The target is a helix-turn-helix protein with the sequence: MAKKEKKEPIYRIGAILAEQGVKKEVFAGLVGVNSGTVSEWINHKGYPEASRLPKIAEVLNVNRQLLLIETKPKEGKSPAQIKTEEKETR

The starting antibody Fv, numbered sequentially along each chain, is: VH: QVQLQESGPGLVKPSETLSLTCTVSGFSISKTSWSWIRQPPGKGLEWIGYITNSGRTNFHSPLKSRVTISVDTSKNQFSLKLSSVTAADTAVYYCAKDEIYENIAGRKLVGFDYWGQGTLVTVSS VL: DIQMTQSPSSLSASVGDRVTITCRASENINNFLAWYQQKQGKAPKLLLYAVSVLADGVPSRFSGSGSGTDYTLTISSLQPEDFATYFCQHSYTNQLTFGQGTKLEIK

Structure prediction before any mutation:
Amino acid sequence: MAKKEKKEPIYRIGAILAEQGVKKEVFAGLVGVNSGTVSEWINHKGYPEASRLPKIAEVLNVNRQLLLIETKPKEGKSPAQIKTEEKETR
Amino acid sequence: QVQLQESGPGLVKPSETLSLTCTVSGFSISKTSWSWIRQPPGKGLEWIGYITNSGRTNFHSPLKSRVTISVDTSKNQFSLKLSSVTAADTAVYYCAKDEIYENIAGRKLVGFDYWGQGTLVTVSS
Amino acid sequence: DIQMTQSPSSLSASVGDRVTITCRASENINNFLAWYQQKQGKAPKLLLYAVSVLADGVPSRFSGSGSGTDYTLTISSLQPEDFATYFCQHSYTNQLTFGQGTKLEIK
Repeated sequence: MAKKEKKEPIYRIGAILAEQGVKKEVFAGLVGVNSGTVSEWINHKGYPEASRLPKIAEVLNVNRQLLLIETKPKEGKSPAQIKTEEKETR
Repeated sequence: QVQLQESGPGLVKPSETLSLTCTVSGFSISKTSWSWIRQPPGKGLEWIGYITNSGRTNFHSPLKSRVTISVDTSKNQFSLKLSSVTAADTAVYYCAKDEIYENIAGRKLVGFDYWGQGTLVTVSS
Repeated sequence: DIQMTQSPSSLSASVGDRVTITCRASENINNFLAWYQQKQGKAPKLLLYAVSVLADGVPSRFSGSGSGTDYTLTISSLQPEDFATYFCQHSYTNQLTFGQGTKLEIK
């Protein structure tokens, strides 16, 4: 049986389930998918369809944005922007 | 291993208060919420209410004004009082353990995983 | 309050048959749906919760499916010990209600 390739982590569903102590099978039943599908989401081997995100957020009782792994734009300026500002300020 | 057992009078006069106790063994009463459910003879199931581990209660709306549910953690028991009973309150009364789906923002019941054997309470003059 | 309506109210089937029982909610209950088996003179026993999760000790011939307002309990191969009344129950709101029950009789 071929294993699915690991994908870029985008969703923190697995982390939320662990934080909440929620059984995978109960989450799967409430969302309406099988446990294997949830395992794929947890292990970053599959993504939920975007149309499922409202229900997933409702079942987990979190705002939808909390389903995404939080990132921040890189702070500060690019090396090119820094050099431009240094010339301007003298 | 988890066991629930109802106890209390099997006969109650109209206008009086029905009072039942559920004794829990094999599980700490402070760890989850607990429900009372009743079944009139030959009829379906009616949820009466629950009490949470923090002492919060929630009752079936038509019964709310007559129902009290309380917990005695020292005895590992919870109880039901139903005031001003009539013949319509004749039923088998069950206590039950709530199975809770719990997350950071709240708690939601998903079923009743353990039940007492039930006790018939008859309301008769 | 959300009303739960079961269909059929009763049915007869033979050992080995595939049996289905349906439960319809008057509003969306978002998969907060449990099924119970009650044998005559006994307390109900939890069979399934969250639509499809088998309770401990429940044989795999029992399965559940559905979503929204429509849910189904299936017994894949009926056994003599499955003769009972079956109830669905929602817990989506703080007003929990049961279906009226389905009596399963063996021919």

All structures and changes in binding described here are computed predictions, unconfirmed by measurement.

## Step 1: Heavy 101 and light 50

With leucine in place of heavy Tyr101 and glutamate in place of light Ala50, the starting design becomes a weaker predicted binder. Originally, the tyrosine lies against target Val22, Val26, Leu30 and Val59 and hydrogen-bonds to the Val59 backbone, while the alanine rests on target Gly29 and Leu30. The variant cannot be placed reliably, but a charge may be costly on so nonpolar a surface. The starting design remains the current lead.

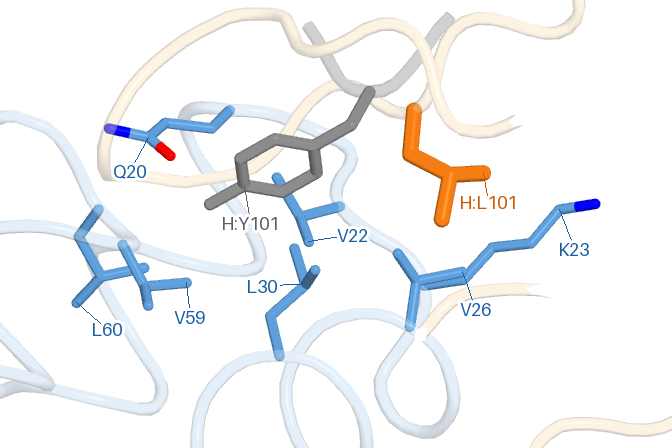
Leucine in place of heavy Tyr101, overlaid on the earlier pose near target Val22, Val26, Leu30 and Val59, with the old side chain gray, the new one orange and target residues blue. The close-ups each come from a single predicted structure, whose polar contacts are dashed; the discussion ignores those that don't recur across predictions.

## Step 2: Heavy 103 and 111

Isoleucine in place of heavy Asn103 and leucine in place of heavy Gly111 come next: predicted binding holds. The asparagine touches target Gln20 and bonds to the Val59 backbone, whereas isoleucine meets target Val22, Leu30 and Val59. Heavy Tyr101 meanwhile loses Val22, Leu30 and its backbone bond, so gains and losses may cancel. Heavy 111 makes no lasting contact in either form, and neither mutation is kept.

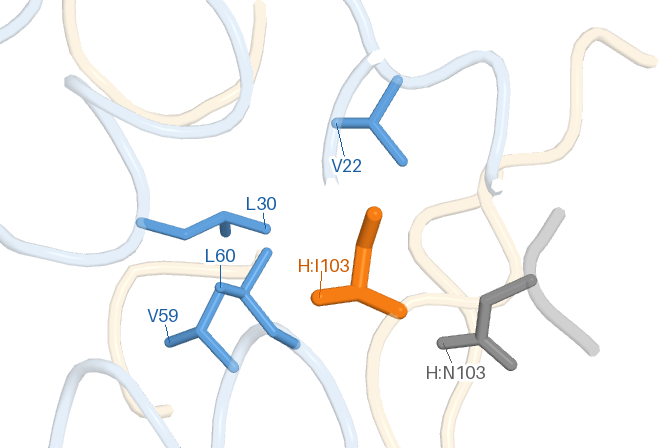
Isoleucine in place of heavy Asn103 near target Val22, Leu30 and Val59, with the old binder overlaid on the new pose.

## Step 3: Light 32 and 49

Given leucine in place of light Phe32 and glutamate in place of light Tyr49, the antibody is predicted to bind worse. In the current lead, these rings cover target Leu30 and Val26, respectively. Losing aromatic cover over hydrophobic side chains is a plausible cause, although the variant's position is uncertain.

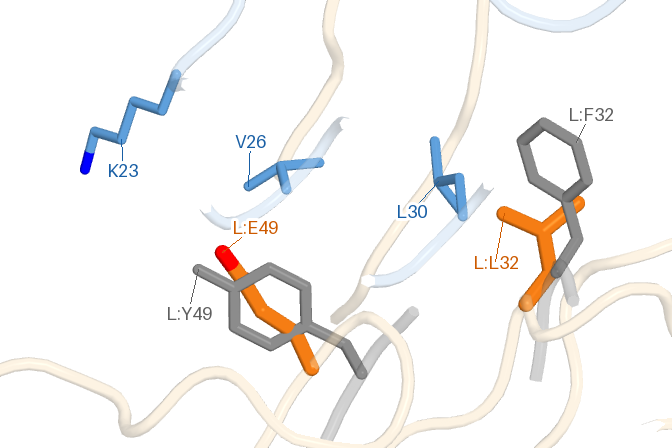
Leucine in place of light Phe32 and glutamate in place of light Tyr49, near target Val26 and Leu30.

## Step 4: Light 31 and 92

The variant with serine in place of light Asn31 and lysine in place of light Tyr92 is a weaker predicted binder. The asparagine hydrogen-bonds to the backbone of target Gly29 and Leu30, and the tyrosine to target Glu58. Lysine could in principle pair with that glutamate, but no dependable structure emerges to show whether it does.

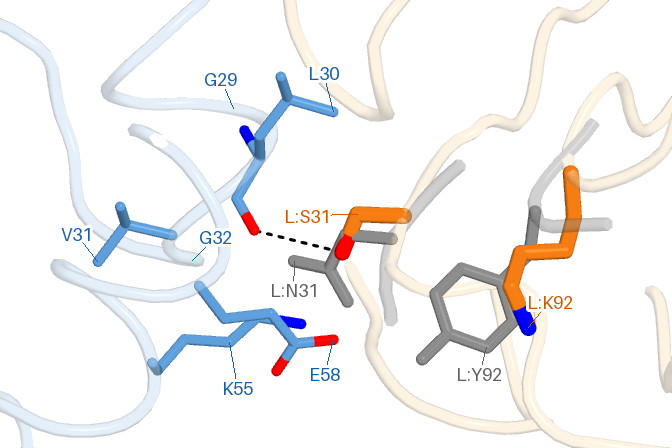
Serine in place of light Asn31 and lysine in place of light Tyr92, near target Gly29, Leu30 and Glu58.

## Step 5: Light 31 and 50

This step puts methionine in place of light Asn31 and tryptophan in place of light Ala50: computed binding worsens. The new contacts are unresolved. Methionine cannot reproduce the amide's bonds to the target backbone, and tryptophan may be too large where alanine meets target Gly29 and Leu30.

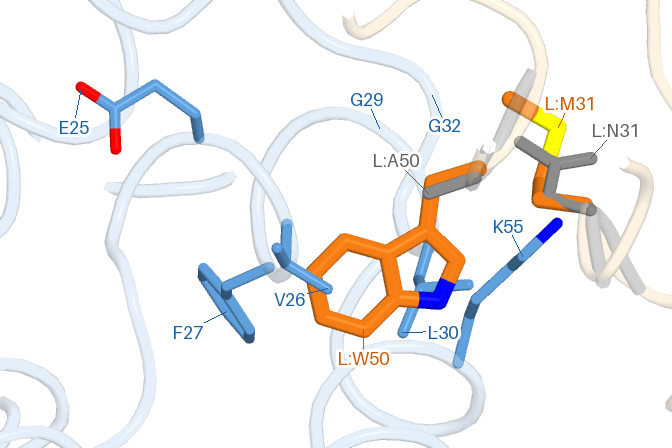
Methionine in place of light Asn31 and tryptophan in place of light Ala50, overlaid on the earlier pose near target Val26, Gly29 and Leu30.

## Step 6: Heavy 100 and light 32

If the antibody receives serine in place of heavy Ile100 and tryptophan in place of light Phe32, it is expected to bind better. Neither residue at heavy 100 engages the target steadily, while tryptophan keeps phenylalanine's contact with target Leu30. Heavy Asn103 gains target Asn61 and light Ala50 gains target Val26. Conversely, heavy Tyr101 loses target Leu30 and its bond to Val59, and heavy Ile104 leaves target Gln20. The new ring may suit Leu30 better, but the mutations cannot be credited separately. Both enter the current lead.

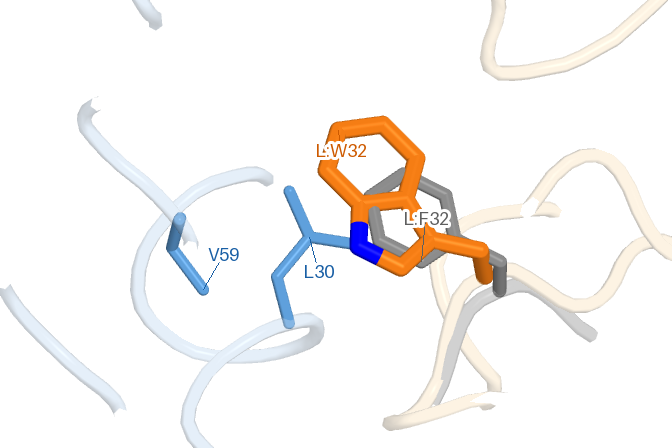
Tryptophan in place of light Phe32, near target Leu30 and Val59.

## Step 7: Heavy 103 and light 49

With leucine in place of heavy Asn103 and aspartate in place of light Tyr49, the antibody is a weaker predicted binder than the current lead. Leucine gives up asparagine's contacts with target Gln20 and Asn61, and aspartate only grazes target Val26, which tyrosine covered. The binder shifts, and heavy Tyr101 leaves target Val22 and Val26. A new salt bridge from heavy Glu99 to target Lys23 and new heavy-chain contacts with target Asn61 apparently cannot offset the lost packing.

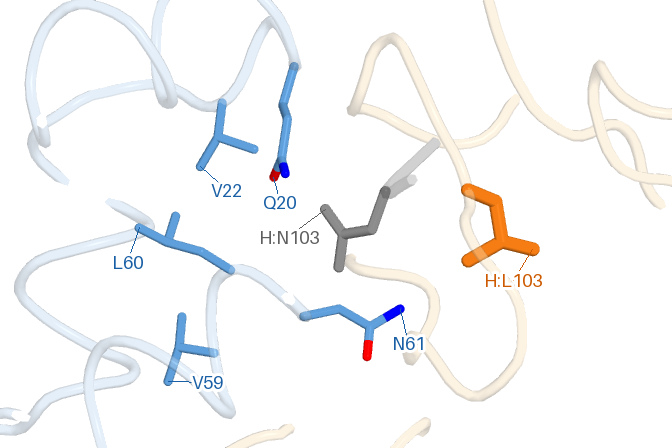
Leucine in place of heavy Asn103, near target Gln20 and Asn61.

## Step 8: Heavy 103 and light 50

Here the mutations are threonine in place of heavy Asn103 and leucine in place of light Ala50: predicted binding worsens sharply. The asparagine meets target Gln20 and Asn61, and the alanine fits against target Val26, Gly29 and Leu30. No trustworthy pose results. Crowding at light 50 would agree with steps 1 and 5, though each case includes a second mutation.

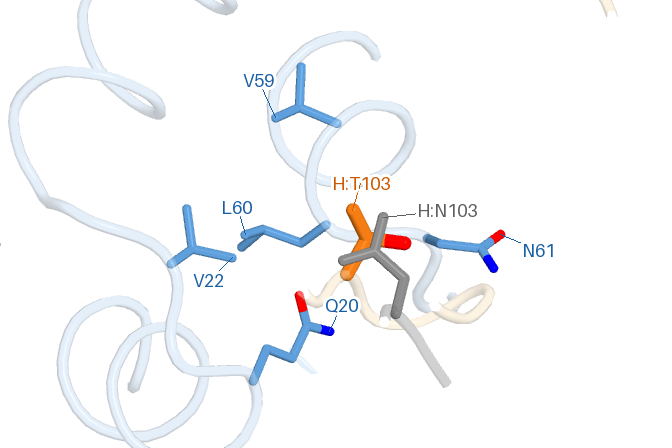
Threonine in place of heavy Asn103, overlaid on the earlier pose near target Gln20 and Asn61.

## Step 9: Light 92

Given methionine in place of light Tyr92, the antibody is predicted to bind worse. Tyrosine both leans on target Glu58 and hydrogen-bonds to it, whereas methionine scarcely reaches it. Heavy Asn103 also loses target Asn61. This lone mutation suggests that the target's carboxylate favors a hydroxyl donor held on a rigid ring.

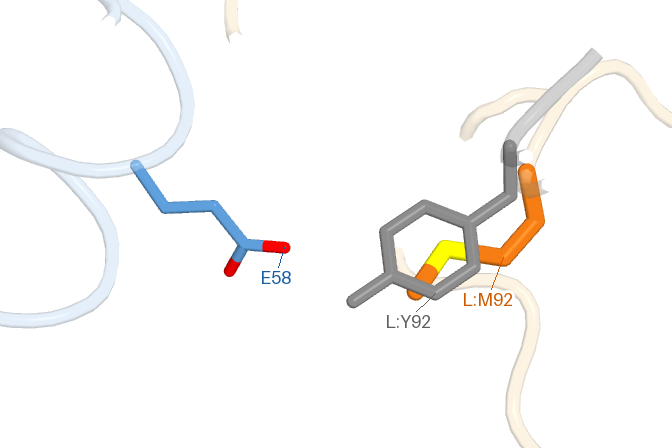
Methionine in place of light Tyr92, near target Glu58.

## Step 10: Light 31 and 51

The variant with threonine in place of light Asn31 and tyrosine in place of light Val51 is a much weaker predicted binder. Its placement is uncertain. Short, branched threonine may miss the target backbone at Gly29 and Leu30, and tyrosine may lack room where valine just brushes Gly29.

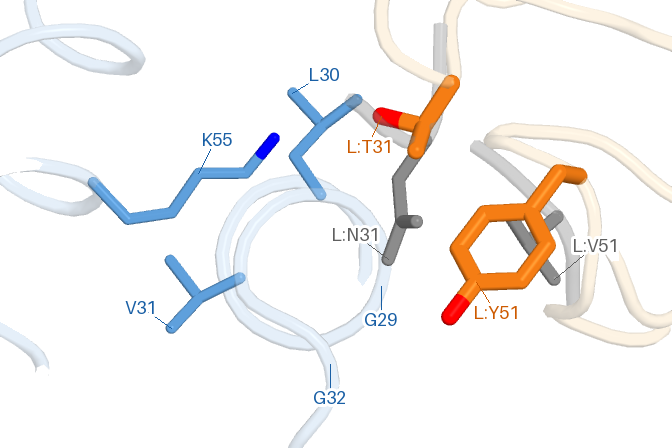
Threonine in place of light Asn31 and tyrosine in place of light Val51, near target Gly29 and Leu30.

## Step 11: Heavy 103 and light 31

Leucine in place of heavy Asn103 now accompanies aspartate in place of light Asn31: computed binding falls steeply. The mutations put at risk the heavy contacts with target Gln20 and Asn61 and the light bonds to target Gly29 and Leu30. Aspartate resembles asparagine in shape but cannot donate a hydrogen bond to a backbone carbonyl. Without a reliable structure, that explanation remains tentative.

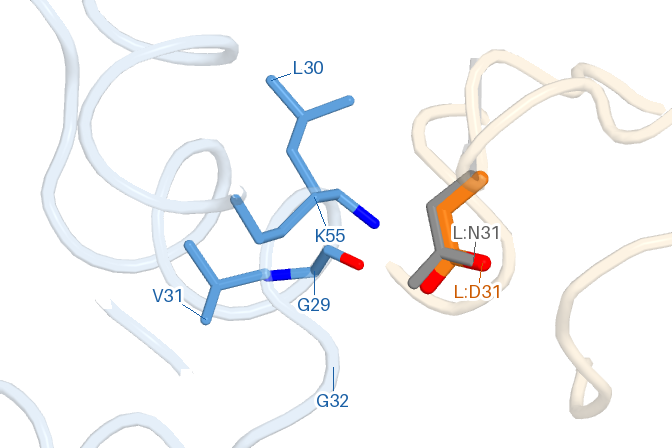
Aspartate in place of light Asn31, overlaid on the earlier pose near target Gly29 and Leu30.

## Step 12: Light 30 and 32

If the current lead takes tryptophan in place of light Asn30 and methionine in place of light Trp32, it is expected to bind worse. Light 30 trades a backbone hydrogen bond with target Lys55 for packing against Lys55 and Glu58, and methionine still touches target Leu30. Heavy Tyr101 regains target Leu30 and its Val59 bond but loses Val26, and heavy Glu99 pairs with target Lys23. These mixed changes give no clear explanation, although losing the ring at light 32 may matter.

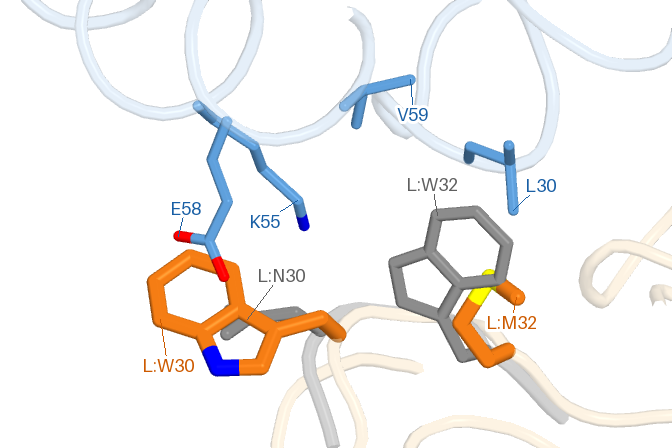
Tryptophan in place of light Asn30 and methionine in place of light Trp32, near target Leu30, Lys55 and Glu58.

## Step 13: Heavy 102

With threonine in place of heavy Glu102, the antibody is predicted to be about as effective a binder. Glutamate has no persistent contact and threonine only skims target Gln20, suggesting a peripheral position. Heavy Asn103 loses target Asn61 at no evident cost. The current lead is unchanged.

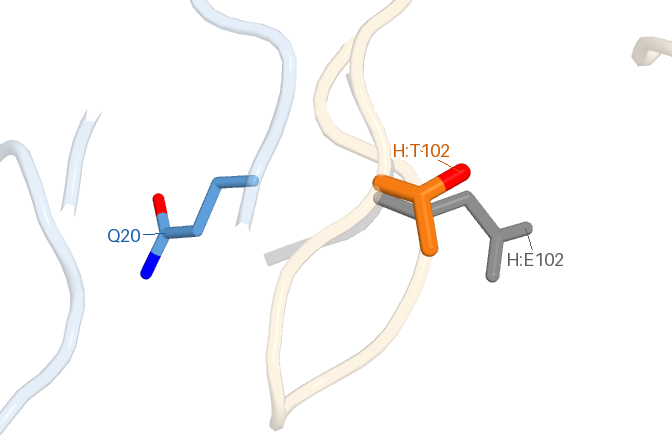
Threonine in place of heavy Glu102, near target Gln20.

## Step 14: Light 31

Serine in place of light Asn31 is now examined alone: predicted binding worsens. Serine still touches target Leu30 but loses the hydrogen bonds to the Gly29 and Leu30 backbone, probably because it is too short. Heavy Glu99 pairs with target Lys23, and heavy Ala105 replaces heavy Asn103 against target Asn61, without making up the difference. Loss of the amide may therefore also contribute in steps 4, 5, 10 and 11.

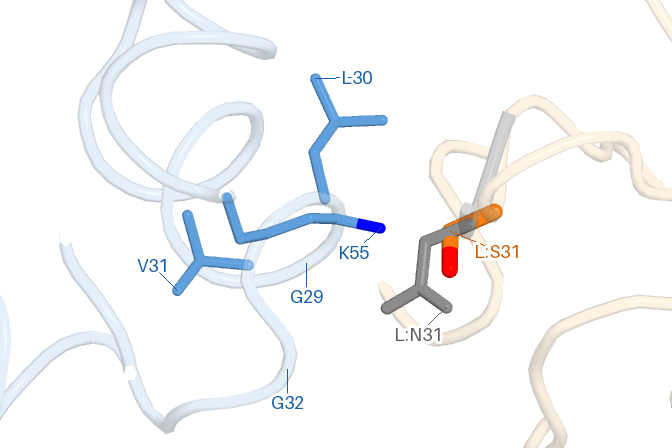
Serine in place of light Asn31, near target Gly29 and Leu30.

## Step 15: Light 30 and 50

Given aspartate in place of light Asn30 and glutamine in place of light Ala50, the antibody is predicted to bind far worse. The asparagine shares a backbone hydrogen bond with target Lys55, and the alanine sits against target Val26, Gly29 and Leu30. No convincing complex emerges, but aspartate might be repelled by target Glu58, and glutamine again enlarges light 50.

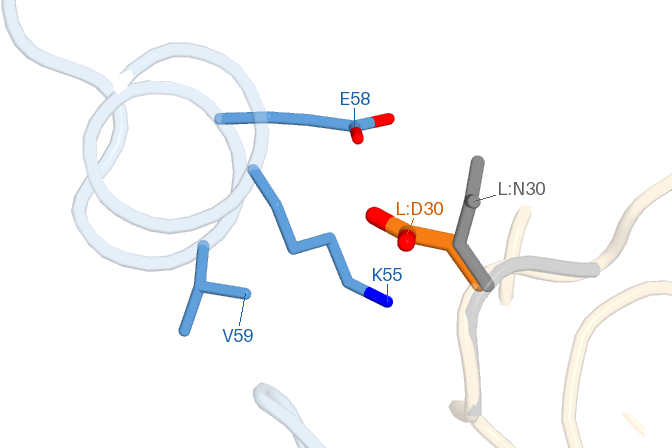
Aspartate in place of light Asn30, overlaid on the earlier pose near target Lys55 and Glu58.

## Step 16: Heavy 101 and 104

The variant with alanine in place of heavy Tyr101 and leucine in place of heavy Ile104 is a stronger predicted binder and becomes the current lead. Tyrosine contacts target Gly21, Val22 and Val26, of which alanine keeps only Gly21. Leucine grazes Val22, whereas isoleucine had no stable contact. Heavy Asn103 loses target Asn61, and heavy Glu99 forms the salt bridge to target Lys23. That bridge also appears in weaker predicted binders, so it cannot alone explain the gain. Removing the bulky ring may let the loop settle more comfortably.

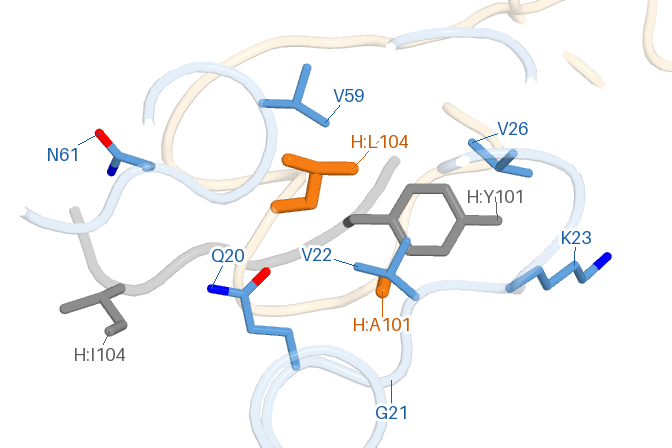
Alanine in place of heavy Tyr101 and leucine in place of heavy Ile104, near target Gly21, Val22, Lys23 and Val26.

## Step 17: Heavy 104

This step restores isoleucine in place of heavy Leu104: computed binding holds. The faint contact with target Val22 disappears with little consequence, which points to heavy Ala101 as the main source of the preceding gain. The current lead retains leucine.

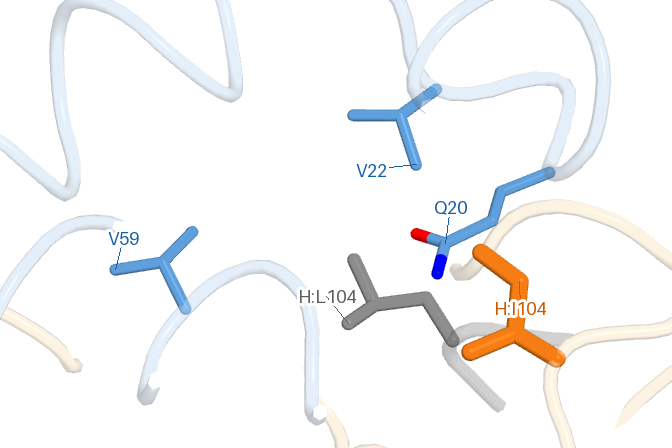
Isoleucine in place of heavy Leu104, near target Gln20, Val22 and Val59.

## Step 18: Light 32

If the antibody receives tyrosine in place of light Trp32, it is expected to bind better. Either ring rests on target Leu30, but heavy Ala105 and Arg107 now take over from heavy Asn103 against target Gln20. The local contact does not explain the gain. Perhaps a ring with a polar group suits this site, and tyrosine supplies one more compactly. The mutation is kept.

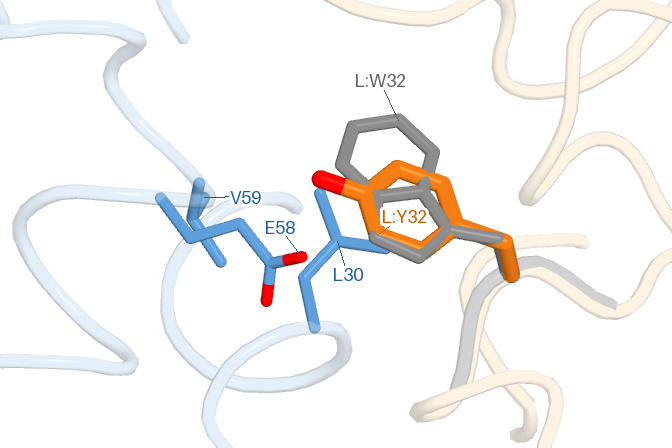
Tyrosine in place of light Trp32, near target Leu30, Glu58 and Val59.

## What the predictions favor

The best design overall comes from step 18. It carries heavy Ser100, Ala101 and Leu104 with light Tyr32, and is predicted to bind far better than the starting antibody, through a confidently modelled interface.

Its sequence is: VH: QVQLQESGPGLVKPSETLSLTCTVSGFSISKTSWSWIRQPPGKGLEWIGYITNSGRTNFHSPLKSRVTISVDTSKNQFSLKLSSVTAADTAVYYCAKDESAENLAGRKLVGFDYWGQGTLVTVSS VL: DIQMTQSPSSLSASVGDRVTITCRASENINNYLAWYQQKQGKAPKLLLYAVSVLADGVPSRFSGSGSGTDYTLTISSLQPEDFATYFCQHSYTNQLTFGQGTKLEIK

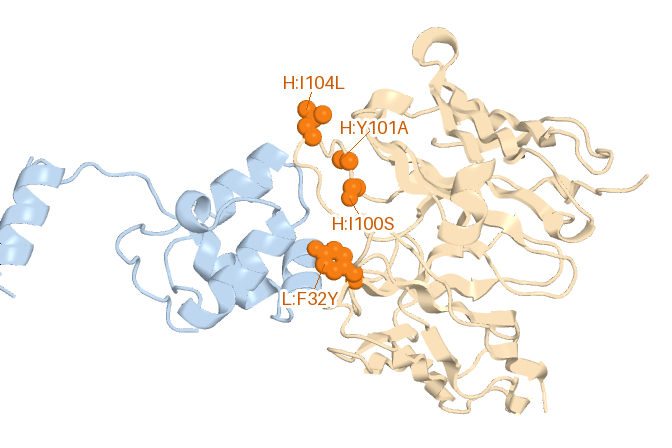
The whole final complex, with the target pale blue, the binder pale orange and side chains that differ from the start as orange spheres.

The predictions favor a light chain fitted closely around target Gly29 and Leu30. Light 31 calls for asparagine, whose amide reaches the target backbone, and light 32 for an aromatic ring, with tyrosine the best of those tried. Light Tyr92 supplies a hydrogen bond and packing at target Glu58. A small alanine at light 50 and a tyrosine at light 49, over target Val26, also appear preferable, although that evidence comes only from paired mutations.

In the heavy chain, a small residue is favored at 101, even though tyrosine touches more of the target. Heavy Glu99 pairs with target Lys23, heavy Ala105 and Gly106 make backbone hydrogen bonds to target Asn61, and heavy Arg107 bonds to target Gln20 while lying against Val22 and Leu60. These binder residues, like light Val53 against target Glu25, are never varied, so their necessity is untested. Heavy 102 and 104 tolerate the changes tried.

The predictions discourage replacing the amide at light 31, exchanging the rings at light 32, 49 or 92 for flexible or charged side chains, and adding bulk or charge at light 50.